# Mutations in a nanobody designed against HPr

The target is the phosphocarrier protein HPr from Lachnospiraceae.

Target sequence: MVEGVARISNPTGLHARSASQFTHFTNKFKCKIHLVQDDVISNAKSILNVLVLGLEQGMDVTVRVDGPNEKNVLKEVINYIETLED

Starting nanobody, numbered sequentially along the chain: QVQLVESGGGLVQAGGSLRLSCAASGSISSAKYAGWYRQAPGKQRELVAAIDSGGNPLYADSVKGRFTISRDNAKNTVYLQMNSLKPGDTAVYYCNLRRRYGLRLRSYWGQGTQVTVSS

Computed backbone of the complex, before any changes:
């Protein structure tokens, strides 16, 4: 299991369309992927769990990855979050 | 600080109904999300339902069609109507509120209320 911090940079954050796109992206990997903020651990492959975190522009979130190729998957997920566009 | 108090849990036979309430000590109208989680012994806490500031509900697949979340901003209370209860719904149910503080989100949790569904 590996962890890293991602910063939300897009104006709308992880809401609606961007949350849907993010979960489609995360579902490509075999790893367990979670988003963690303030003792809430959310399944990053579930749009419901991503939405309820309420992540907005400028916020940090911890990405937790556990599974095959976890170090590279962590890098890809962090990059995806940090390069989100509206 | 916001304090949350759950109520309405208890013992019920399968097929029955319960209504959970979560009273908040402060305004819930500005909360990004308010919701209900549950945790059975030896399992991870899981999201059951959430409702955003605009009143739009979201449900876990396991409860969709059986549970209804609602909010009353005037009473600063969130409700979970649970119908067609199954033994697998047995858990401690926790209210959660997520509020924005600057560039952070804070989560507030209640102490939980036990729901036990027997056959």
């Amino acid at each position: 299991m590996v962890e890293g911090v991602a910063r939300i940079s897009n104006p709308t954050g992880l809401h609606a369309r961007s949350a849907s796109q993010f979960t489609h992206f995360t579902n490509k990997f075999k790893c367990k992927i979670h988003l963690v903020q303030d003792d809430v651990i959310s399944n990053a492959k579930s749009i419901l769990n991503v939405l309820v975190l309420g992540l907005e522009q400028g916020m940090d979130v911890t990405v937790r990855v556990d599974g095959p190729n976890e170090k590279n998957v962590l890098k890809e997920v962090i990059n995806y979050i940090e390069t989100l566009e509206d | 600080q916001v304090q949350l108090v759950e109520s309405g849990g208890g013992l019920v036979q399968a097929g029955g109904s319960l209504r959970l309430s979560c009273a908040a000590s402060g305004s819930i109208s500005s909360a990004k999300y308010a919701g209900w989680y549950r945790q059975a012994p030896g399992k991870q806490r899981e999201l059951v339902a959430a409702i955003d500031s605009g009143g739009n509900p979201l449900y876990a697949d396991s409860v969709k069609g059986r549970f209804t979340i609602s909010r009353d901003n005037a009473k600063n209370t969130v409700y979970l109507q649970m119908n067609s209860l199954k033994p697998g719904d047995t858990a401690v149910y926790y209210c959660n509120l997520r509020r924005r503080y600057g560039l952070r989100l804070r989560s507030y949790w209640g102490q939980g209320t036990q729901v036990t569904v027997s056959s």

All structures and outcomes described here are computed predictions that have not been verified by measurement.

## Candidate 1

In CDR3, R98I replaces an arginine that packs against target L53 and hydrogen-bonds to Q37 and the backbone of V52 and L53. Carrying R98I, the binder is predicted to be impaired relative to the starting design. No reliable binding pose emerges, probably because isoleucine cannot supply those side-chain hydrogen bonds.

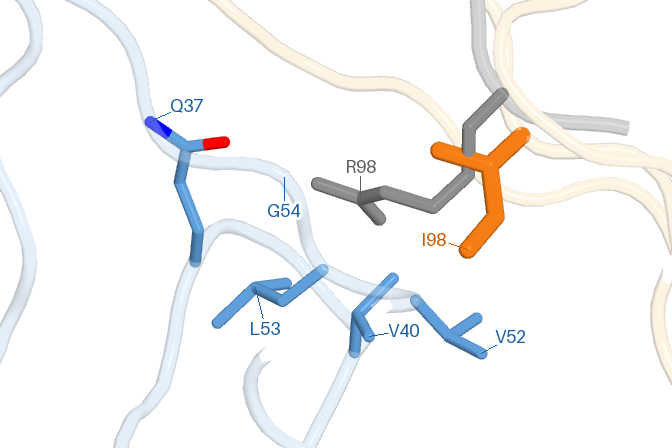
R98I near target Q37, V52 and L53, with the old side chain gray, the new one orange and target residues blue. In every panel, a dashed line is a polar contact in that particular model; the discussion ignores those that don't recur across predictions.

## Candidate 2

Y59S in CDR2 accompanies L103M and R106L in CDR3. Binder L103 rests against target G58, while Y59 and R106 only graze target L48 and D38, respectively. Against the starting design, predicted binding is judged equivalent. The replacements keep the same limited contacts, suggesting that these positions are tolerant.

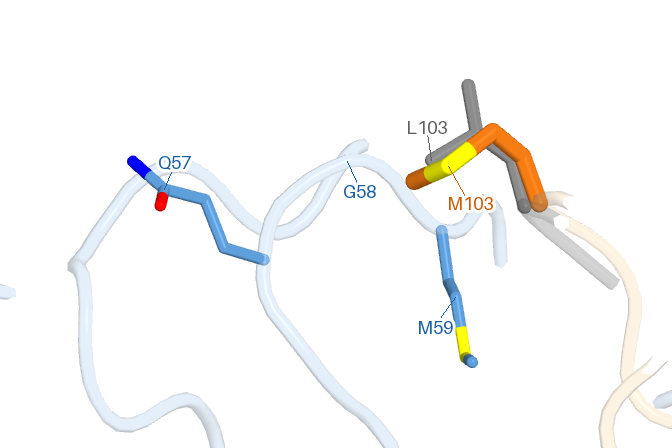
L103M near target Q57, G58 and M59.

## Candidate 3

L58K changes a CDR2 leucine lying against the target's helical residues L48 and L51. Of the starting design and this variant, neither is predicted to bind better. K58 touches both leucines, presumably through the hydrocarbon portion of its side chain.

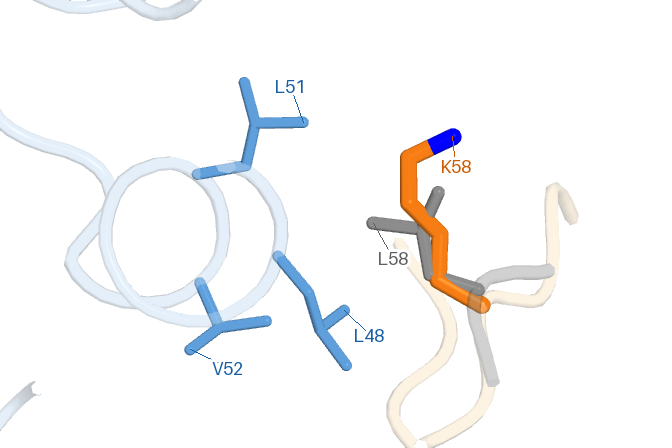
L58K near target L48, L51 and V52.

## Candidate 4

L58Y and L103Y replace leucines that contact target L48 and L51, and target G58, respectively. With both in place, the binder is expected to bind about as well as the starting design. Y58 retains its partners, Y103 only brushes target G58 and M59, and binder Y33 gains a hydrogen bond to the target L51 backbone. Position 58 apparently has room for a ring.

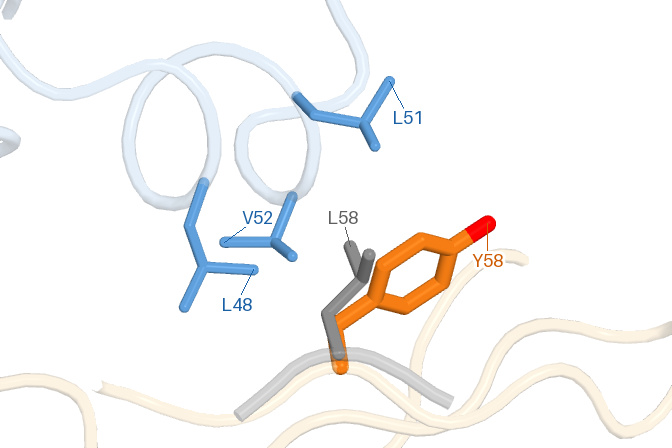
L58Y near target L48, L51 and V52.

## Candidate 5

L105F enlarges a CDR3 residue nestled against target Q37, G54, L55 and M59. The variant is modelled to bind about as readily as the starting design. F105 contacts target G54, E56 and M59, while binder K32 stops packing against E56. The ring seems to exchange contacts without net benefit.

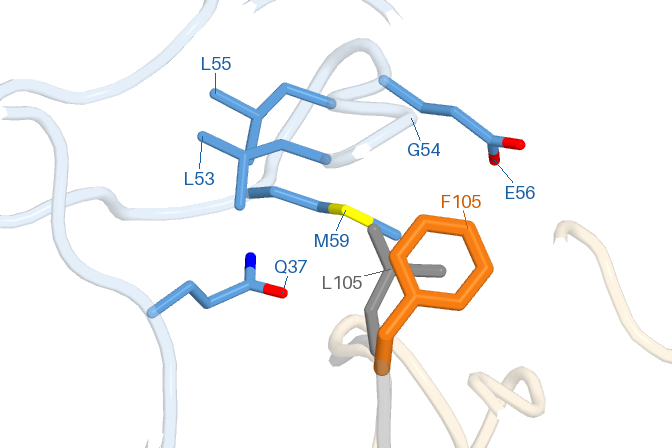
L105F near target Q37, G54, L55, E56 and M59.

## Candidate 6

L105H alters the same leucine, and S107Y replaces a CDR3 serine whose backbone hydrogen-bonds to target D38. Predicted affinity shows no clear departure from the starting design.

H105 hydrogen-bonds to target Q37, L53 and G54, and Y107 keeps the D38 bond while packing against Q37, D38 and V40. Binder L103 gains contact with target R7 and a backbone bond to D60. Binder K32 loses its E56 packing and R98 its Q37 bond, which may offset these gains.

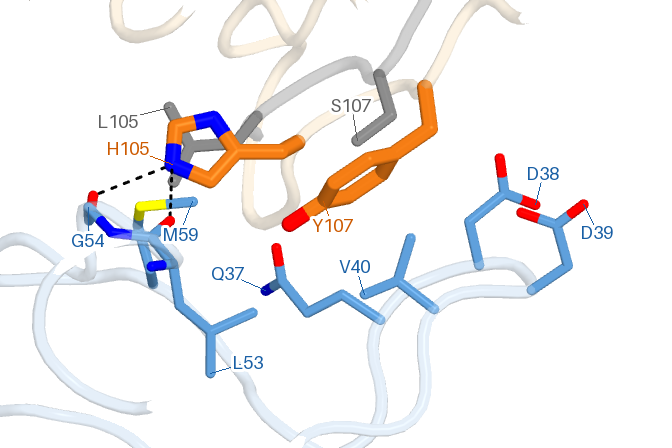
L105H and S107Y near target Q37, D38, V40, L53 and G54.

## Candidate 7

A50L enlarges a CDR2 residue touching target V52, and R104I replaces a CDR3 arginine that grazes target M59. Carrying both, the binder is essentially unchanged in predicted binding from the starting design. L50 additionally reaches target L48, while I104 makes no stable contact. Small gains at target L51 and V52 may be balanced by lost packing at E56 and M59.

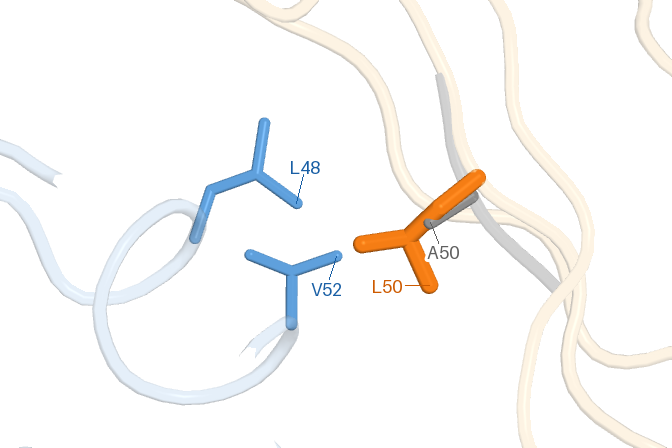
A50L near target L48 and V52.

## Candidate 8

K32R and Y33V in CDR1 accompany R98Y. Binder K32 contacts target H15 and G54 and forms a salt bridge with E56, Y33 covers target L51 and V52, and R98 bonds to target Q37, V52 and L53. Against the starting design, computed binding is judged worse. The complex cannot be modelled with confidence. Losing the ring at 33 and the arginine at 98 could both contribute, but their effects are not separated.

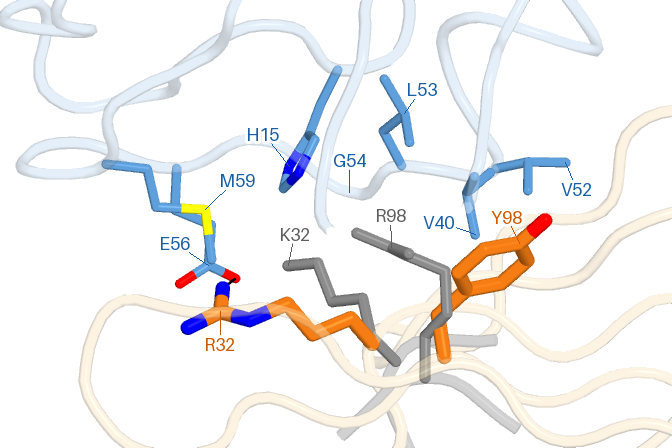
K32R and R98Y near target H15, V52, L53 and E56.

## Candidate 9

Y33R alone replaces the ring lying on target L51 and V52. Of this variant and the starting design, the better predicted binder is the starting design. The variant has no dependable pose, and a flexible, charged side chain probably suits this hydrophobic patch poorly.

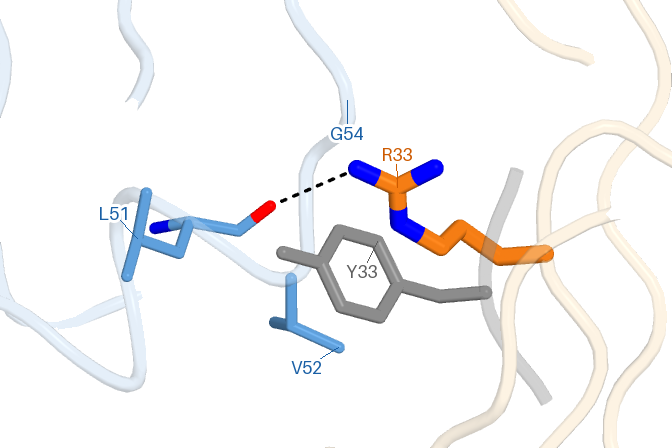
Y33R near target L51, V52 and G54.

## Candidate 10

L105S puts a small polar residue in place of the leucine touching target Q37, G54, L55 and M59. With L105S in place, the binder is expected to bind better than the starting design, and it becomes the best design so far.

S105 gives up the packing, and its backbone hydrogen-bonds to target Q37. Binder R100 bonds to the target Q57 backbone, while L103 touches target R7 and pairs backbone to backbone with D60. Binder K32 loses its E56 packing and R98 its Q37 bond. A smaller residue may let CDR3 settle more comfortably, although similar contacts arise without benefit in candidate 6, so they are an incomplete explanation.

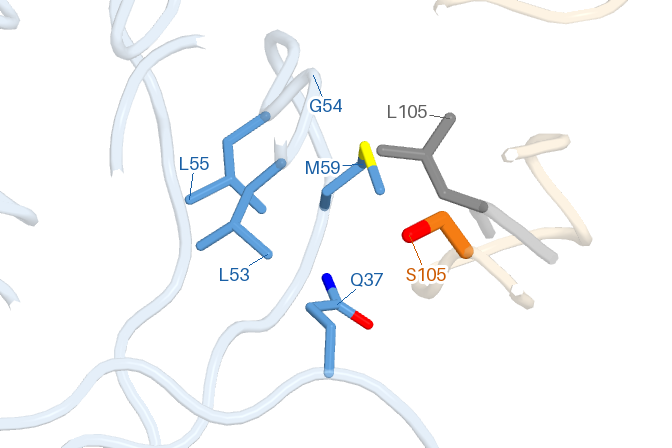
L105S near target Q37, G54, L55 and M59.

## Candidate 11

On the L105S background, Y33G removes the ring covering target L51 and V52, and L58Y replaces a leucine touching L51. The variant is modelled to bind less readily than the best design so far. G33 has no stable contact and Y58 still meets L51, with some contacts gained elsewhere at target Q37 and E56. Since L58Y is tolerated in candidate 4, the missing ring at 33 is the likelier cause, though it is not isolated.

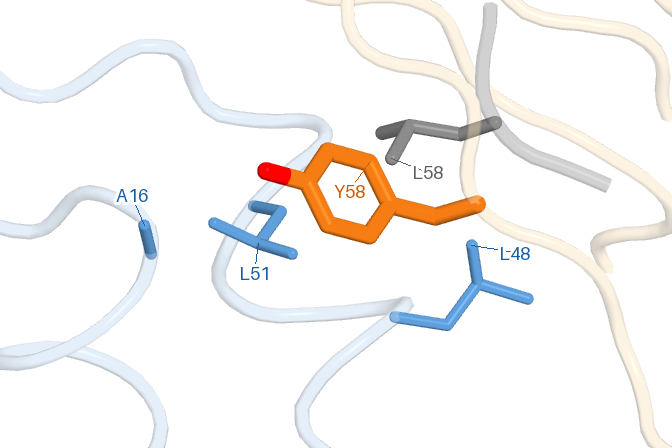
L58Y near target A16, L48 and L51.

## Candidate 12

K32L, Y33F and L103A are introduced together. Beforehand, binder K32 touches target G54, Y33 covers L51 and V52, and L103 contacts R7 and D60. Predicted affinity improves over the best design so far, and all three mutations are carried forward.

L32 lies against target E56, and F33 adds G54 to the ring's contacts. A103 loses the packing but keeps the backbone bond to target D60, which needs no large side chain. A less polar CDR1 may fit this surface better, but no single mutation can be credited.

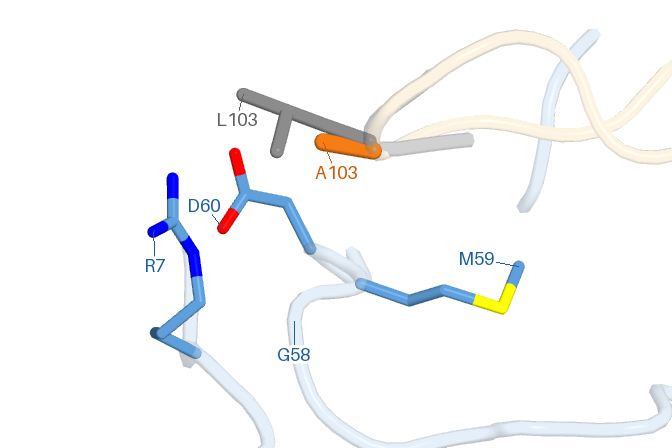
L103A near target R7, G58, M59 and D60.

## Candidate 13

A34M changes a CDR1 residue with no persistent target contact. Carrying A34M, the binder is about unchanged in predicted binding from the best design so far. M34 also stays out of the interface, which probably explains the result.

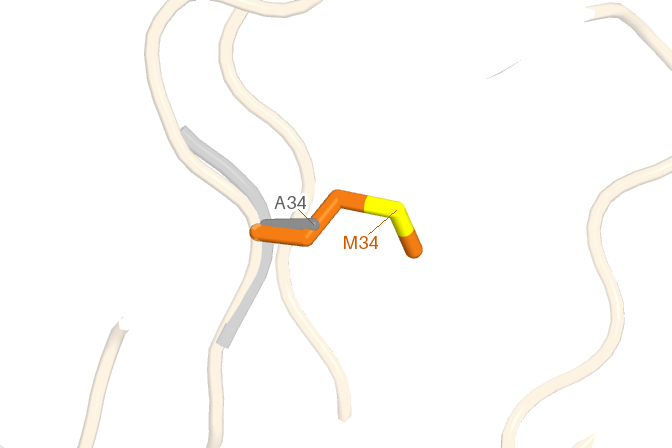
A34M, with no target residue close enough to be drawn.

## Candidate 14

R99I and S107N both alter CDR3, where R99 has no stable target contact and S107 now only skims target D38, D39 and V40. Against the best design so far, computed binding is judged far better, and both mutations are kept.

N107 hydrogen-bonds to target D39 and the Q37 backbone, bonds through its own backbone to D38, and packs against V40. Binder R98 gains a bond to the target V52 backbone, and R104 packs against target D60. An amide that both donates and accepts hydrogen bonds plausibly suits this polar loop, although R99I may contribute indirectly.

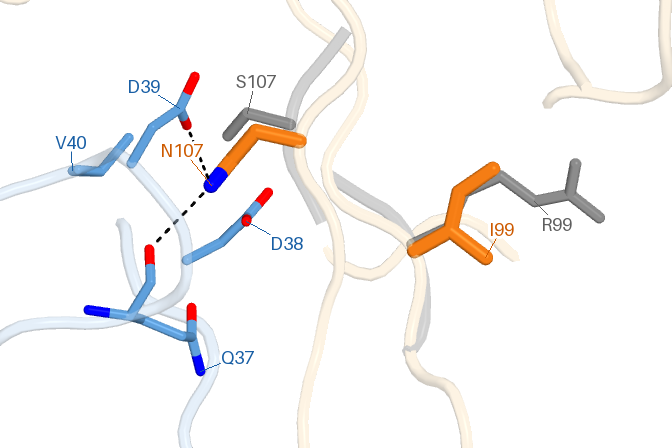
S107N and R99I, shown with target Q37, D38, D39 and V40.

## Candidate 15

F33I substitutes a branched aliphatic residue for the ring on target L51, V52 and G54. Of this variant and the best design so far, the latter is predicted to bind better. I33 keeps V52 and G54 but loses L51. Binder L58 and R104 also lose packing against target V52 and D60, respectively, while L32 gains target M59. Hydrophobicity alone seems insufficient, perhaps because spanning the patch takes a broad ring.

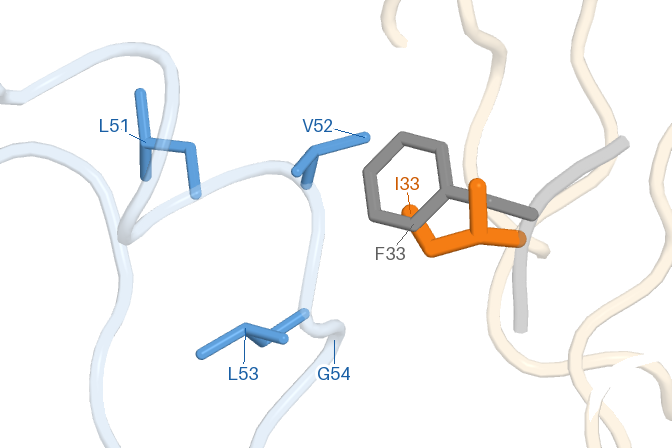
F33I near target L51, V52, L53 and G54.

## Candidate 16

F33I is paired with N107S, replacing both that ring and the amide engaging target Q37 through V40. With these in place, the binder is expected to bind worse than the best design so far. I33 touches only target V52, and S107 retains only its backbone bond to D38. Both losses may matter, but F33I is unfavorable alone, so the cost of N107S remains uncertain.

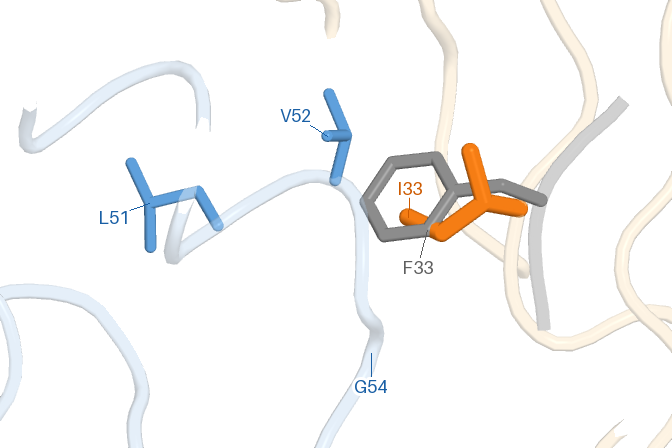
F33I near target L51, V52 and G54.

## Candidate 17

L32N, G54S and A103L are combined. Binder L32 touches target E56, A103 pairs with the target D60 backbone, and the binder's own G54, in CDR2, makes no stable contact. The variant is modelled to bind far less readily than the best design so far.

N32 only grazes E56, S54 stays out of contact, and L103 rests on target G58 without the D60 bond. Despite some new contacts elsewhere, binder F33 loses target G54, L58 loses V52, and R100 loses its Q57 bond. These scattered changes suggest a shifted interface that cannot be assigned to one mutation.

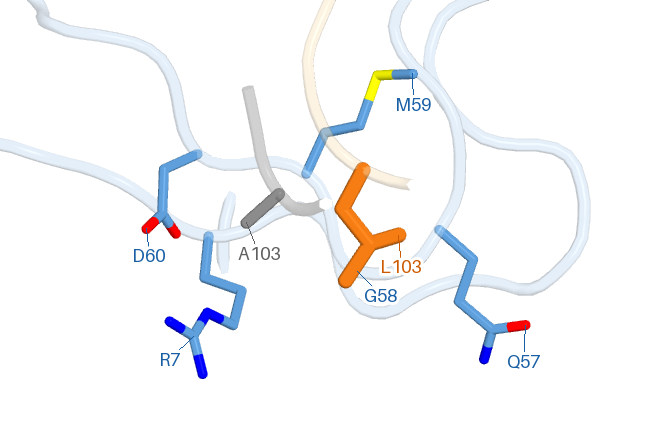
A103L near target R7, G58 and D60.

## What the predictions favor

The best design overall is candidate 14, which carries K32L, Y33F, R99I, L103A, L105S and S107N. It is predicted to bind far better than the starting design, with a confidently modelled interface.

Final sequence: QVQLVESGGGLVQAGGSLRLSCAASGSISSALFAGWYRQAPGKQRELVAAIDSGGNPLYADSVKGRFTISRDNAKNTVYLQMNSLKPGDTAVYYCNLRIRYGARSRNYWGQGTQVTVSS

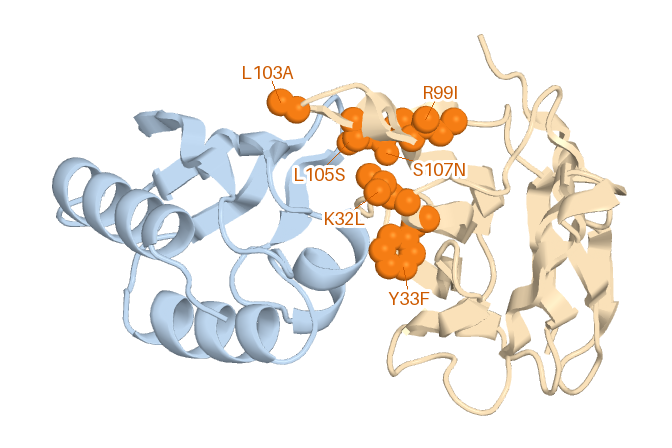
The final complex, with the target pale blue, the binder pale orange and side chains that differ from the start as orange spheres.

The predictions favor hydrophobic coverage of the target helix at L48, L51 and V52, supplied by binder F33, L47 and L58. Position 33 does best with an aromatic ring, whereas position 58 also accepts lysine or tyrosine. Arginine is favored at binder position 98, where it reaches the backbone of that helix.

Along the target's loops, the predictions favor polar and backbone contacts from CDR3. Binder R100 forms a salt bridge with target E56, A103 pairs with the D60 backbone, and R104 hydrogen-bonds to T62. Binder N107 engages target Q37 through V40, joined at D39 and V40 by framework W109. Serine at binder position 105 is favored on its own, while L32, F33, I99, A103 and N107 enter the design only in combinations.

The predictions argue against removing the ring at 33 or the arginine at 98, and against combining L32N, G54S and A103L. Extra bulk at binder positions 34, 50, 58 and 105 brings no predicted advantage in the variants tried.